# Mutating a minibinder against a DUF309 protein

The binder covered a mostly helical surface of a DUF309 domain-containing protein from Rhodobacterales. Part of this surface mixed aromatic and aliphatic side chains with glutamines and histidines, and part was rich in positively charged residues, chiefly arginines.

Target sequence: MQLTYPAYPYVPGRTPRHPEGQFDAIRATARQGASPAELAATPAWAAGLAYLEDGFYWEAHEVLEPIWLALPRGSREREMVQALIQLANACLKREMGRPRAVLRLCRIVAGHLDHLGQGPVMGQPLEDLRDAIHALENQIRRDSPDRH

Starting binder, 93 residues: GLSEEQKEEFRKKAKKLLKKLAKKLKGAPKMHQKFFKKLKKAVEEADKKKIEKLLSNYDQEADEAILSMSDLVDEVEQVADKILDELDEVENQ

Co-folded model of the target and the binder:
Amino acid sequence: MQLTYPAYPYVPGRTPRHPEGQFDAIRATARQGASPAELAATPAWAAGLAYLEDGFYWEAHEVLEPIWLALPRGSREREMVQALIQLANACLKREMGRPRAVLRLCRIVAGHLDHLGQGPVMGQPLEDLRDAIHALENQIRRDSPDRH
Amino acid sequence: GLSEEQKEEFRKKAKKLLKKLAKKLKGAPKMHQKFFKKLKKAVEEADKKKIEKLLSNYDQEADEAILSMSDLVDEVEQVADKILDELDEVENQ
Repeated sequence: MQLTYPAYPYVPGRTPRHPEGQFDAIRATARQGASPAELAATPAWAAGLAYLEDGFYWEAHEVLEPIWLALPRGSREREMVQALIQLANACLKREMGRPRAVLRLCRIVAGHLDHLGQGPVMGQPLEDLRDAIHALENQIRRDSPDRH
Repeated sequence: GLSEEQKEEFRKKAKKLLKKLAKKLKGAPKMHQKFFKKLKKAVEEADKKKIEKLLSNYDQEADEAILSMSDLVDEVEQVADKILDELDEVENQ
């Protein structure tokens, strides 16, 4: 399945919503009962990573959510995907101009990464996620003039 | 700290935001109702650190339930952050 991008990244309050059902086919590739290795080979997984990298943060959440649901409760893989989803959420809140929410979400991601320890998990180096939240926090401090 | 005059100005502005939130939370699951009840008390006290802590706990609870990107959670966060903005604005006057 070839990776496709929507025409624009959805940002609540700034862009229209995408049509309902637009991501259903990609989402369905994350079959319930699939192993972590099978999930990592799905179009949903590939799209989730690519969307996150390219600034399609709401869309990354949409396609990663069924991956998260399919992973076993309490698994390292499920917690890592949860951290990816919350990183996407933090980035989305930055695009929405919500700096307080960004910082709270970065702390949540950091908590997951601290619990996970060292990676990689499903091929993702956890240090890359740590670097991403640090960069995001630094950007917020730089872009928030006259805040205590 | 805030003077009693600053606290009252904050409470008046925050009450408008709390009314909007109350309407949105009618019939909402218990998680949101519990947060709203605690938020109202913290606003009455004009306690910034308490509001910040409540929001942090709320976001943690939303994370555990995988609800963080739901429209309702986003609305609750937006209104609560606006309340904090009003408190900061009053404090800096």

All structures and binding outcomes here were computed, and none was measured. Each design added one mutation to the reference, meaning the best design so far, and only improvements were carried forward.

## Asp81 to Gln

The model suggested that Asp81 to Gln left affinity far lower than before. In binder helix 4, the aspartate had rested against target Arg100 and formed a salt bridge with target Arg104. With neutral glutamine, the binder could not be placed reliably, which suggested that the charge helped anchor it.

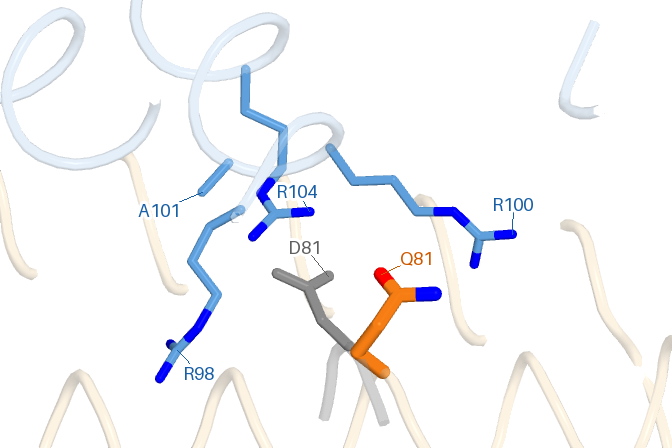
Asp81 to Gln, with the old side chain gray, the new one orange, and target Arg98, Arg100, Ala101 and Arg104 blue. Only one of the repeated predictions is pictured each time, with dashes for its possible hydrogen bonds; only those that persist from model to model count as bonds in the text.

## Gln60 to Glu

By the model's reckoning, the Gln60 to Glu design bound about as well as the reference. This helix 3 residue went from grazing target Ile108 to packing against it, but closer contact brought no evident benefit.

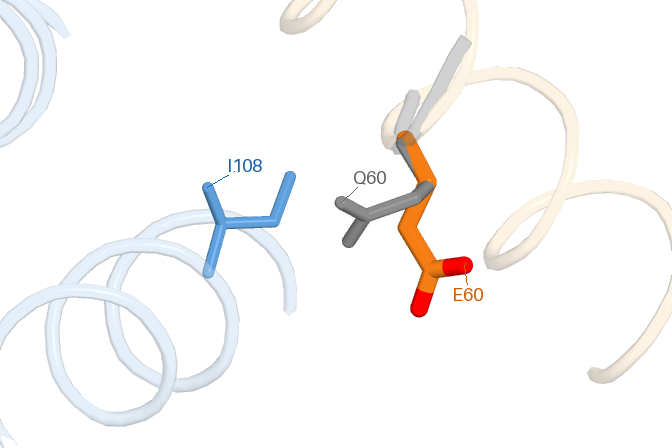
Gln60 to Glu beside target Ile108.

## Gln78 to Glu

Gln78 to Glu amounted to no real change in predicted binding. Both side chains lay against target Arg98 from helix 4, and the added negative charge formed no salt bridge with it.

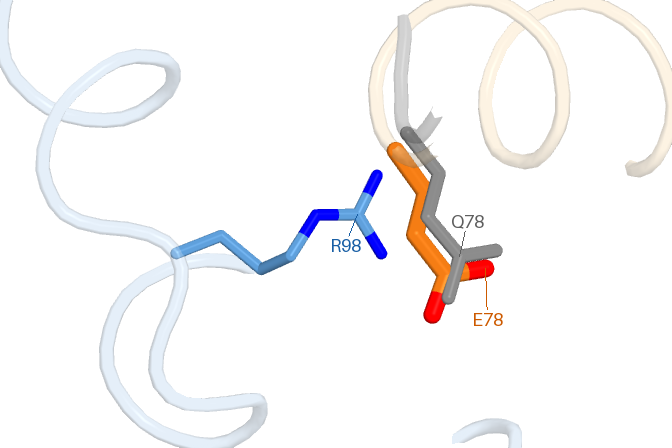
Gln78 to Glu beside target Arg98.

## Met69 to Thr

With Met69 to Thr, computed binding stayed about level. The binder's loop methionine had packed against target His61 and Asn89. Threonine kept those contacts and hydrogen-bonded to the histidine, perhaps offsetting its smaller nonpolar surface.

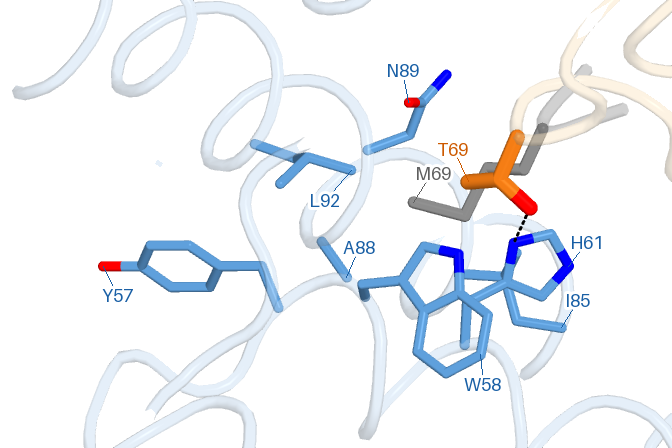
Met69 to Thr, with target residues including Trp58, His61, Asn89 and Leu92.

## Ile66 to Thr

Ile66 to Thr was predicted to preserve affinity. This loop position exchanged packing against target Trp68 and Gln82 for a hydrogen bond to target Gln86 and a backbone hydrogen bond to target His61. The polar contacts may have repaid the lost packing.

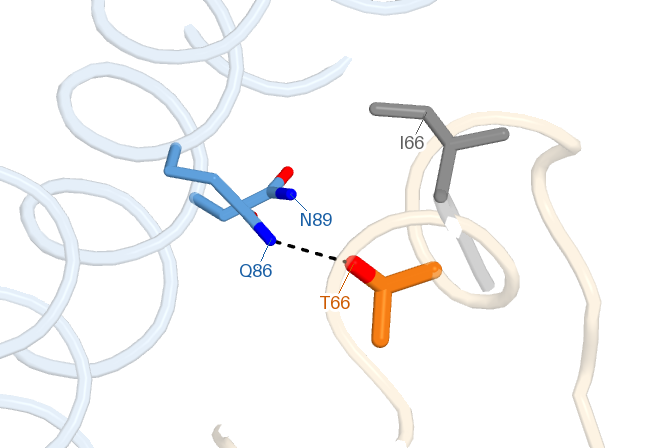
Ile66 to Thr near target Gln86 and Asn89, with the old binder laid onto the new pose.

## Ile66 to Leu

The model suggested that Ile66 to Leu lowered affinity. Leucine also lost the packing against target Trp68 and Gln82, and only brushed target His61, Gln86, Asn89, Leu105 and Ile108. Unlike threonine, it gained no hydrogen bonds in return, a plausible reason for the difference.

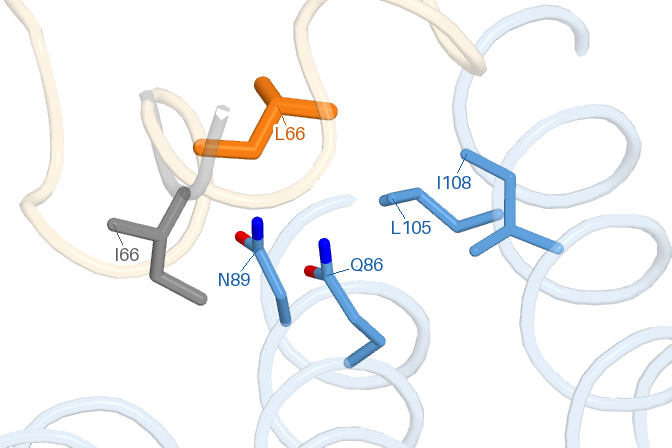
Ile66 to Leu near target Gln86, Asn89, Leu105 and Ile108, with the old binder laid onto the new pose.

## Asp59 to Thr

By the model's reckoning, Asp59 to Thr made a stronger binder, which became the reference. The helix 3 aspartate had formed a salt bridge with target Arg104. Threonine hydrogen-bonded to that arginine and packed against both it and target Ile108, so its hydroxyl and methyl groups seemed to suit this partly nonpolar spot.

Binder Asp63 also rearranged its contacts, and binder Glu64 reached target Trp68 and Arg73. The same shifts had accompanied both Ile66 mutations without any improvement, making them a less convincing explanation.

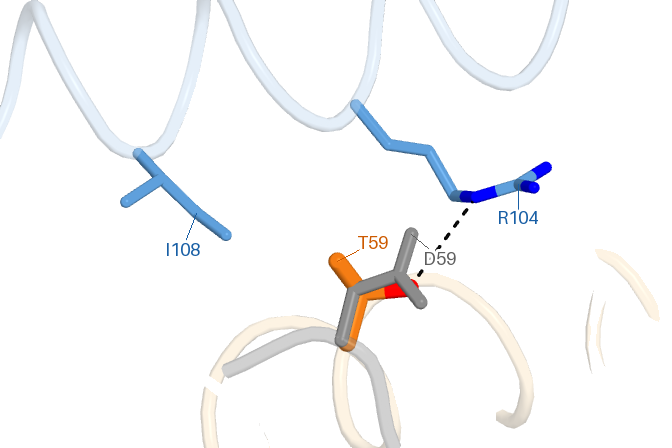
Asp59 to Thr beside target Arg104 and Ile108.

## Leu67 to Asp

Leu67 to Asp was a predicted step back from the new reference. The loop leucine had packed against target Trp68, Gln82, Ile85 and Gln86, with a backbone hydrogen bond to target His61. Aspartate held no lasting contact, and the binder shifted. The cost of stripping water from a carboxylate probably kept it off this patch.

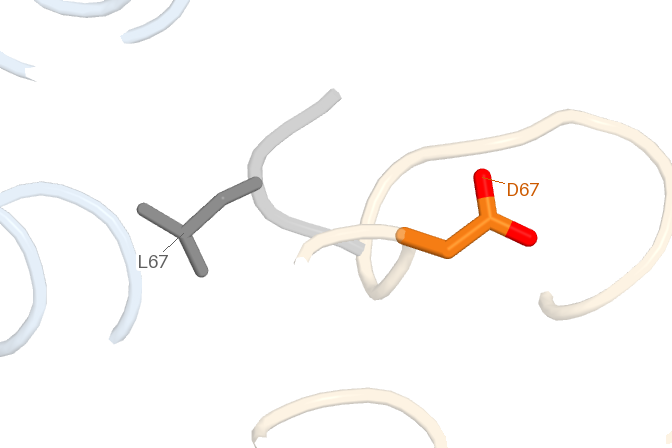
Leu67 to Asp, with the old binder laid onto the new pose and no target residue near enough to draw.

## Asp74 to Glu

With Asp74 to Glu, computed binding held roughly steady. Either acid in this helix 4 position formed salt bridges with target Lys93 and Arg98, whose flexible side chains apparently accommodated the extra length.

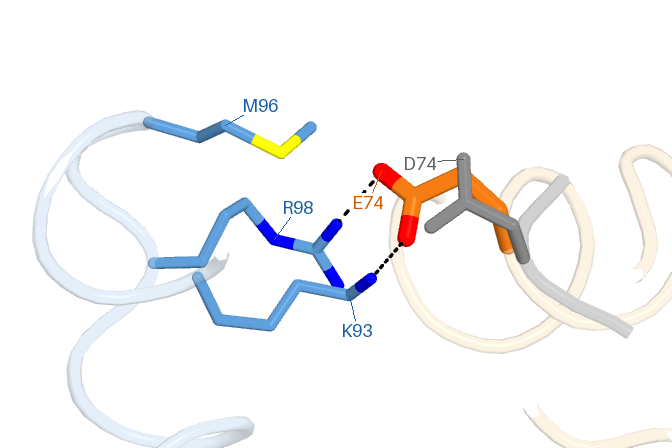
Asp74 to Glu beside target Lys93, Met96 and Arg98.

## Asp63 to Phe

Asp63 to Phe was predicted to enhance affinity, and it joined Thr59 in the reference. The helix 3 aspartate had hydrogen-bonded to target Gln82, Gln86 and His112. Phenylalanine instead packed against target Trp68, Gln82, Ile85 and Gln86, the patch that binder Leu67 had covered.

Burying a ring there plausibly paid better than holding a charge among neutral partners. The binder also shifted, bringing its Ile66 against target Trp68, so some of the benefit may have been indirect.

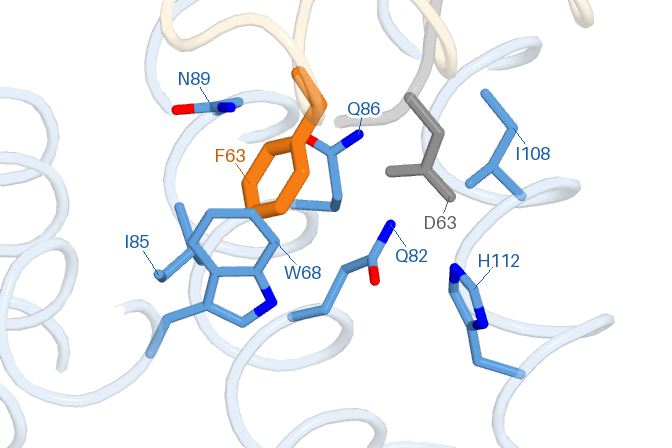
Asp63 to Phe, with target residues including Trp68, Gln82, Ile85, Gln86 and His112.

## Phe63 to Tyr

The model suggested that Phe63 to Tyr left affinity far lower. Tyrosine lay against target Gln86 and Leu105, giving up target Trp68, Gln82 and Ile85. The pose moved, and binder Thr59 lost its hydrogen bond to target Arg104. The added hydroxyl may have lacked room or a partner where phenylalanine had sat.

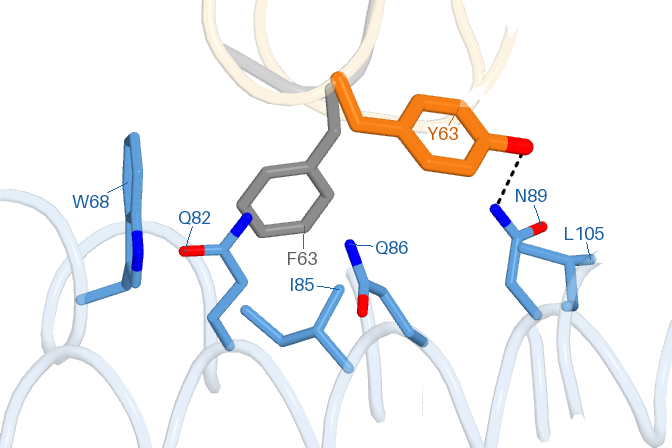
Phe63 to Tyr, with target residues including Trp68, Gln82, Ile85, Gln86 and Leu105.

## Asp88 to Lys

By the model's reckoning, the Asp88 to Lys design roughly matched the reference. A salt bridge from helix 4 to target Arg100 gave way to glancing contact with target Arg100 and Asp146. Binder Asp81 and Asp85 still engaged that arginine, which may explain why charge reversal was tolerated.

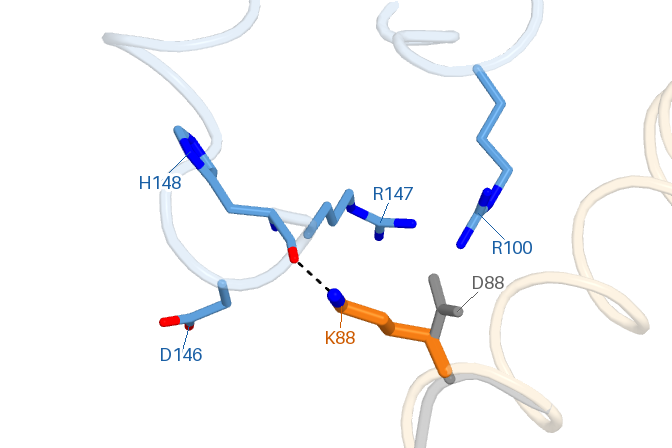
Asp88 to Lys near target Arg100, Asp146, Arg147 and His148.

## Leu55 to Tyr

Leu55 to Tyr was a regression in predicted binding. Tyrosine kept this helix 3 position against target Arg104 and added a hydrogen bond to it. Elsewhere, binder Met69 lost its packing against target Asn89, and binder Leu84 its backbone hydrogen bond to target Arg100. Other contacts formed, however, leaving the cause unclear.

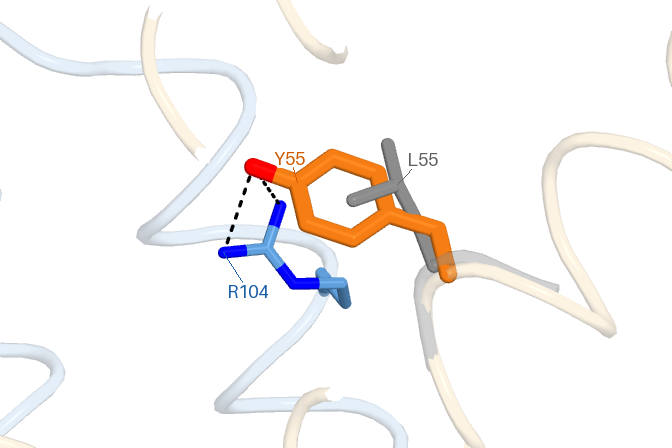
Leu55 to Tyr beside target Arg104.

## Glu77 to Arg

With Glu77 to Arg, computed binding fell sharply. The helix 4 glutamate had only skimmed target Lys93, Arg98 and Arg104, yet arginine left the binder without a dependable docked position. Repulsion was the likely cause, since charges act on each other without close packing.

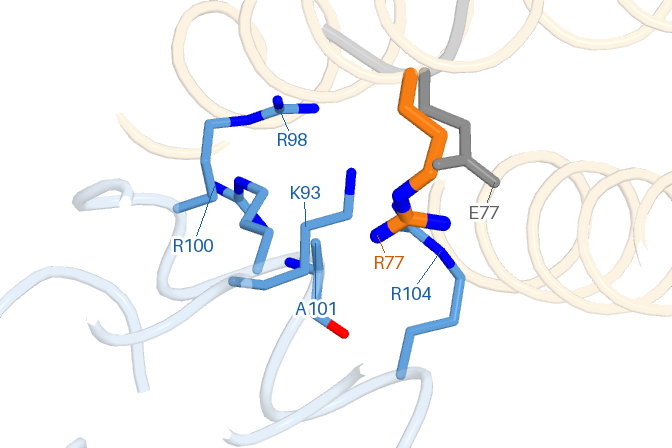
Glu77 to Arg, laid onto the earlier design's pose, near target Lys93, Arg98, Arg100, Ala101 and Arg104.

## Gln78 to Gly

Gln78 to Gly was predicted to preserve affinity. Packing against target Arg98 dwindled to a light touch, while binder Asp74 gained a backbone hydrogen bond to that arginine. The glutamine side chain appeared dispensable.

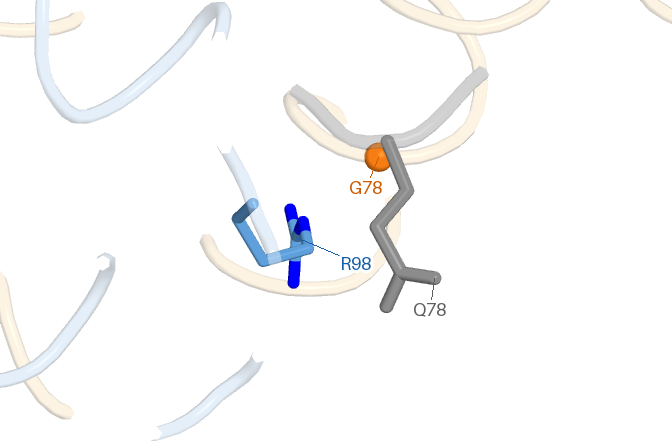
Gln78 to Gly beside target Arg98.

## Leu55 to Ile

The model suggested that Leu55 to Ile left affinity about where it was. Both isomers packed against target Arg104. Taken with the tyrosine result, this hinted that a medium-sized aliphatic residue fitted better than a bulky ring.

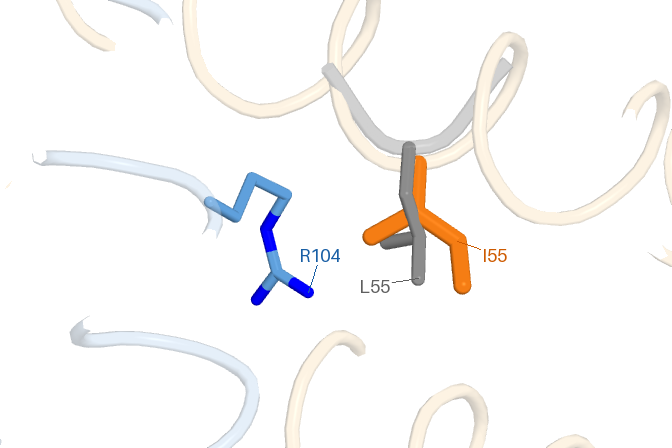
Leu55 to Ile beside target Arg104.

## Gln78 to Leu

By the model's reckoning, the Gln78 to Leu design was about as good a binder as the reference. Leucine rested against target Arg98 as glutamine had. Acidic, nonpolar and minimal replacements had thus all fared alike here.

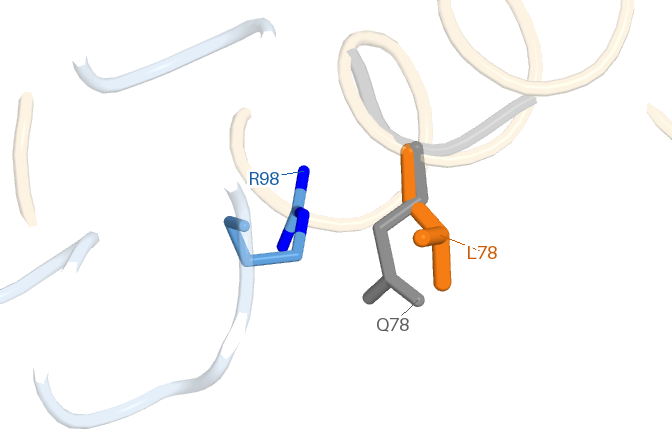
Gln78 to Leu beside target Arg98.

## The final design

The best design carried Asp59 to Thr and Asp63 to Phe. It was predicted to bind far better than the starting binder, and its interface was modelled with confidence.

Final sequence: GLSEEQKEEFRKKAKKLLKKLAKKLKGAPKMHQKFFKKLKKAVEEADKKKIEKLLSNYTQEAFEAILSMSDLVDEVEQVADKILDELDEVENQ

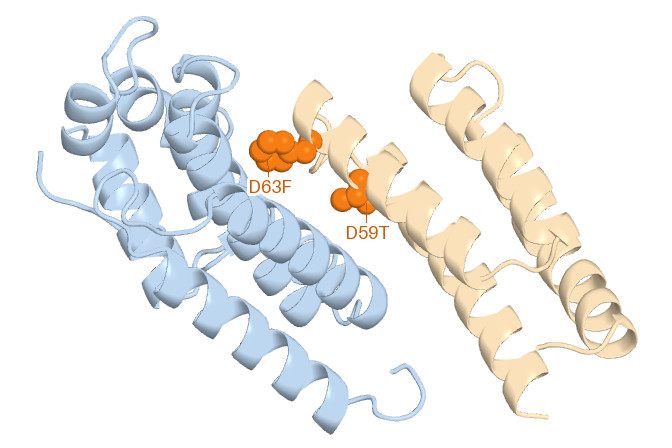
The final complex, with the target pale blue, the binder pale orange, and the mutated side chains, Thr59 and Phe63, as orange spheres.

## What this target wants from a binder

On binder helix 3, the predictions favored phenylalanine at position 63, against target Trp68, Gln82, Ile85 and Gln86, and threonine at 59, against target Arg104 and Ile108. Binder position 55 accepted leucine or isoleucine. In the starting binder's loop, threonine could replace Ile66 or Met69.

On binder helix 4, they favored acids facing target Lys93, Arg98, Arg100 and Arg104, notably binder Asp81 and probably Glu77. Either acid served at binder position 74, whereas 78 was permissive and 88 tolerated lysine.

The binder changes they argued against most strongly were neutral glutamine at 81, positive arginine at 77 and tyrosine at 63, followed by aspartate at 67, leucine at 66 and tyrosine at 55.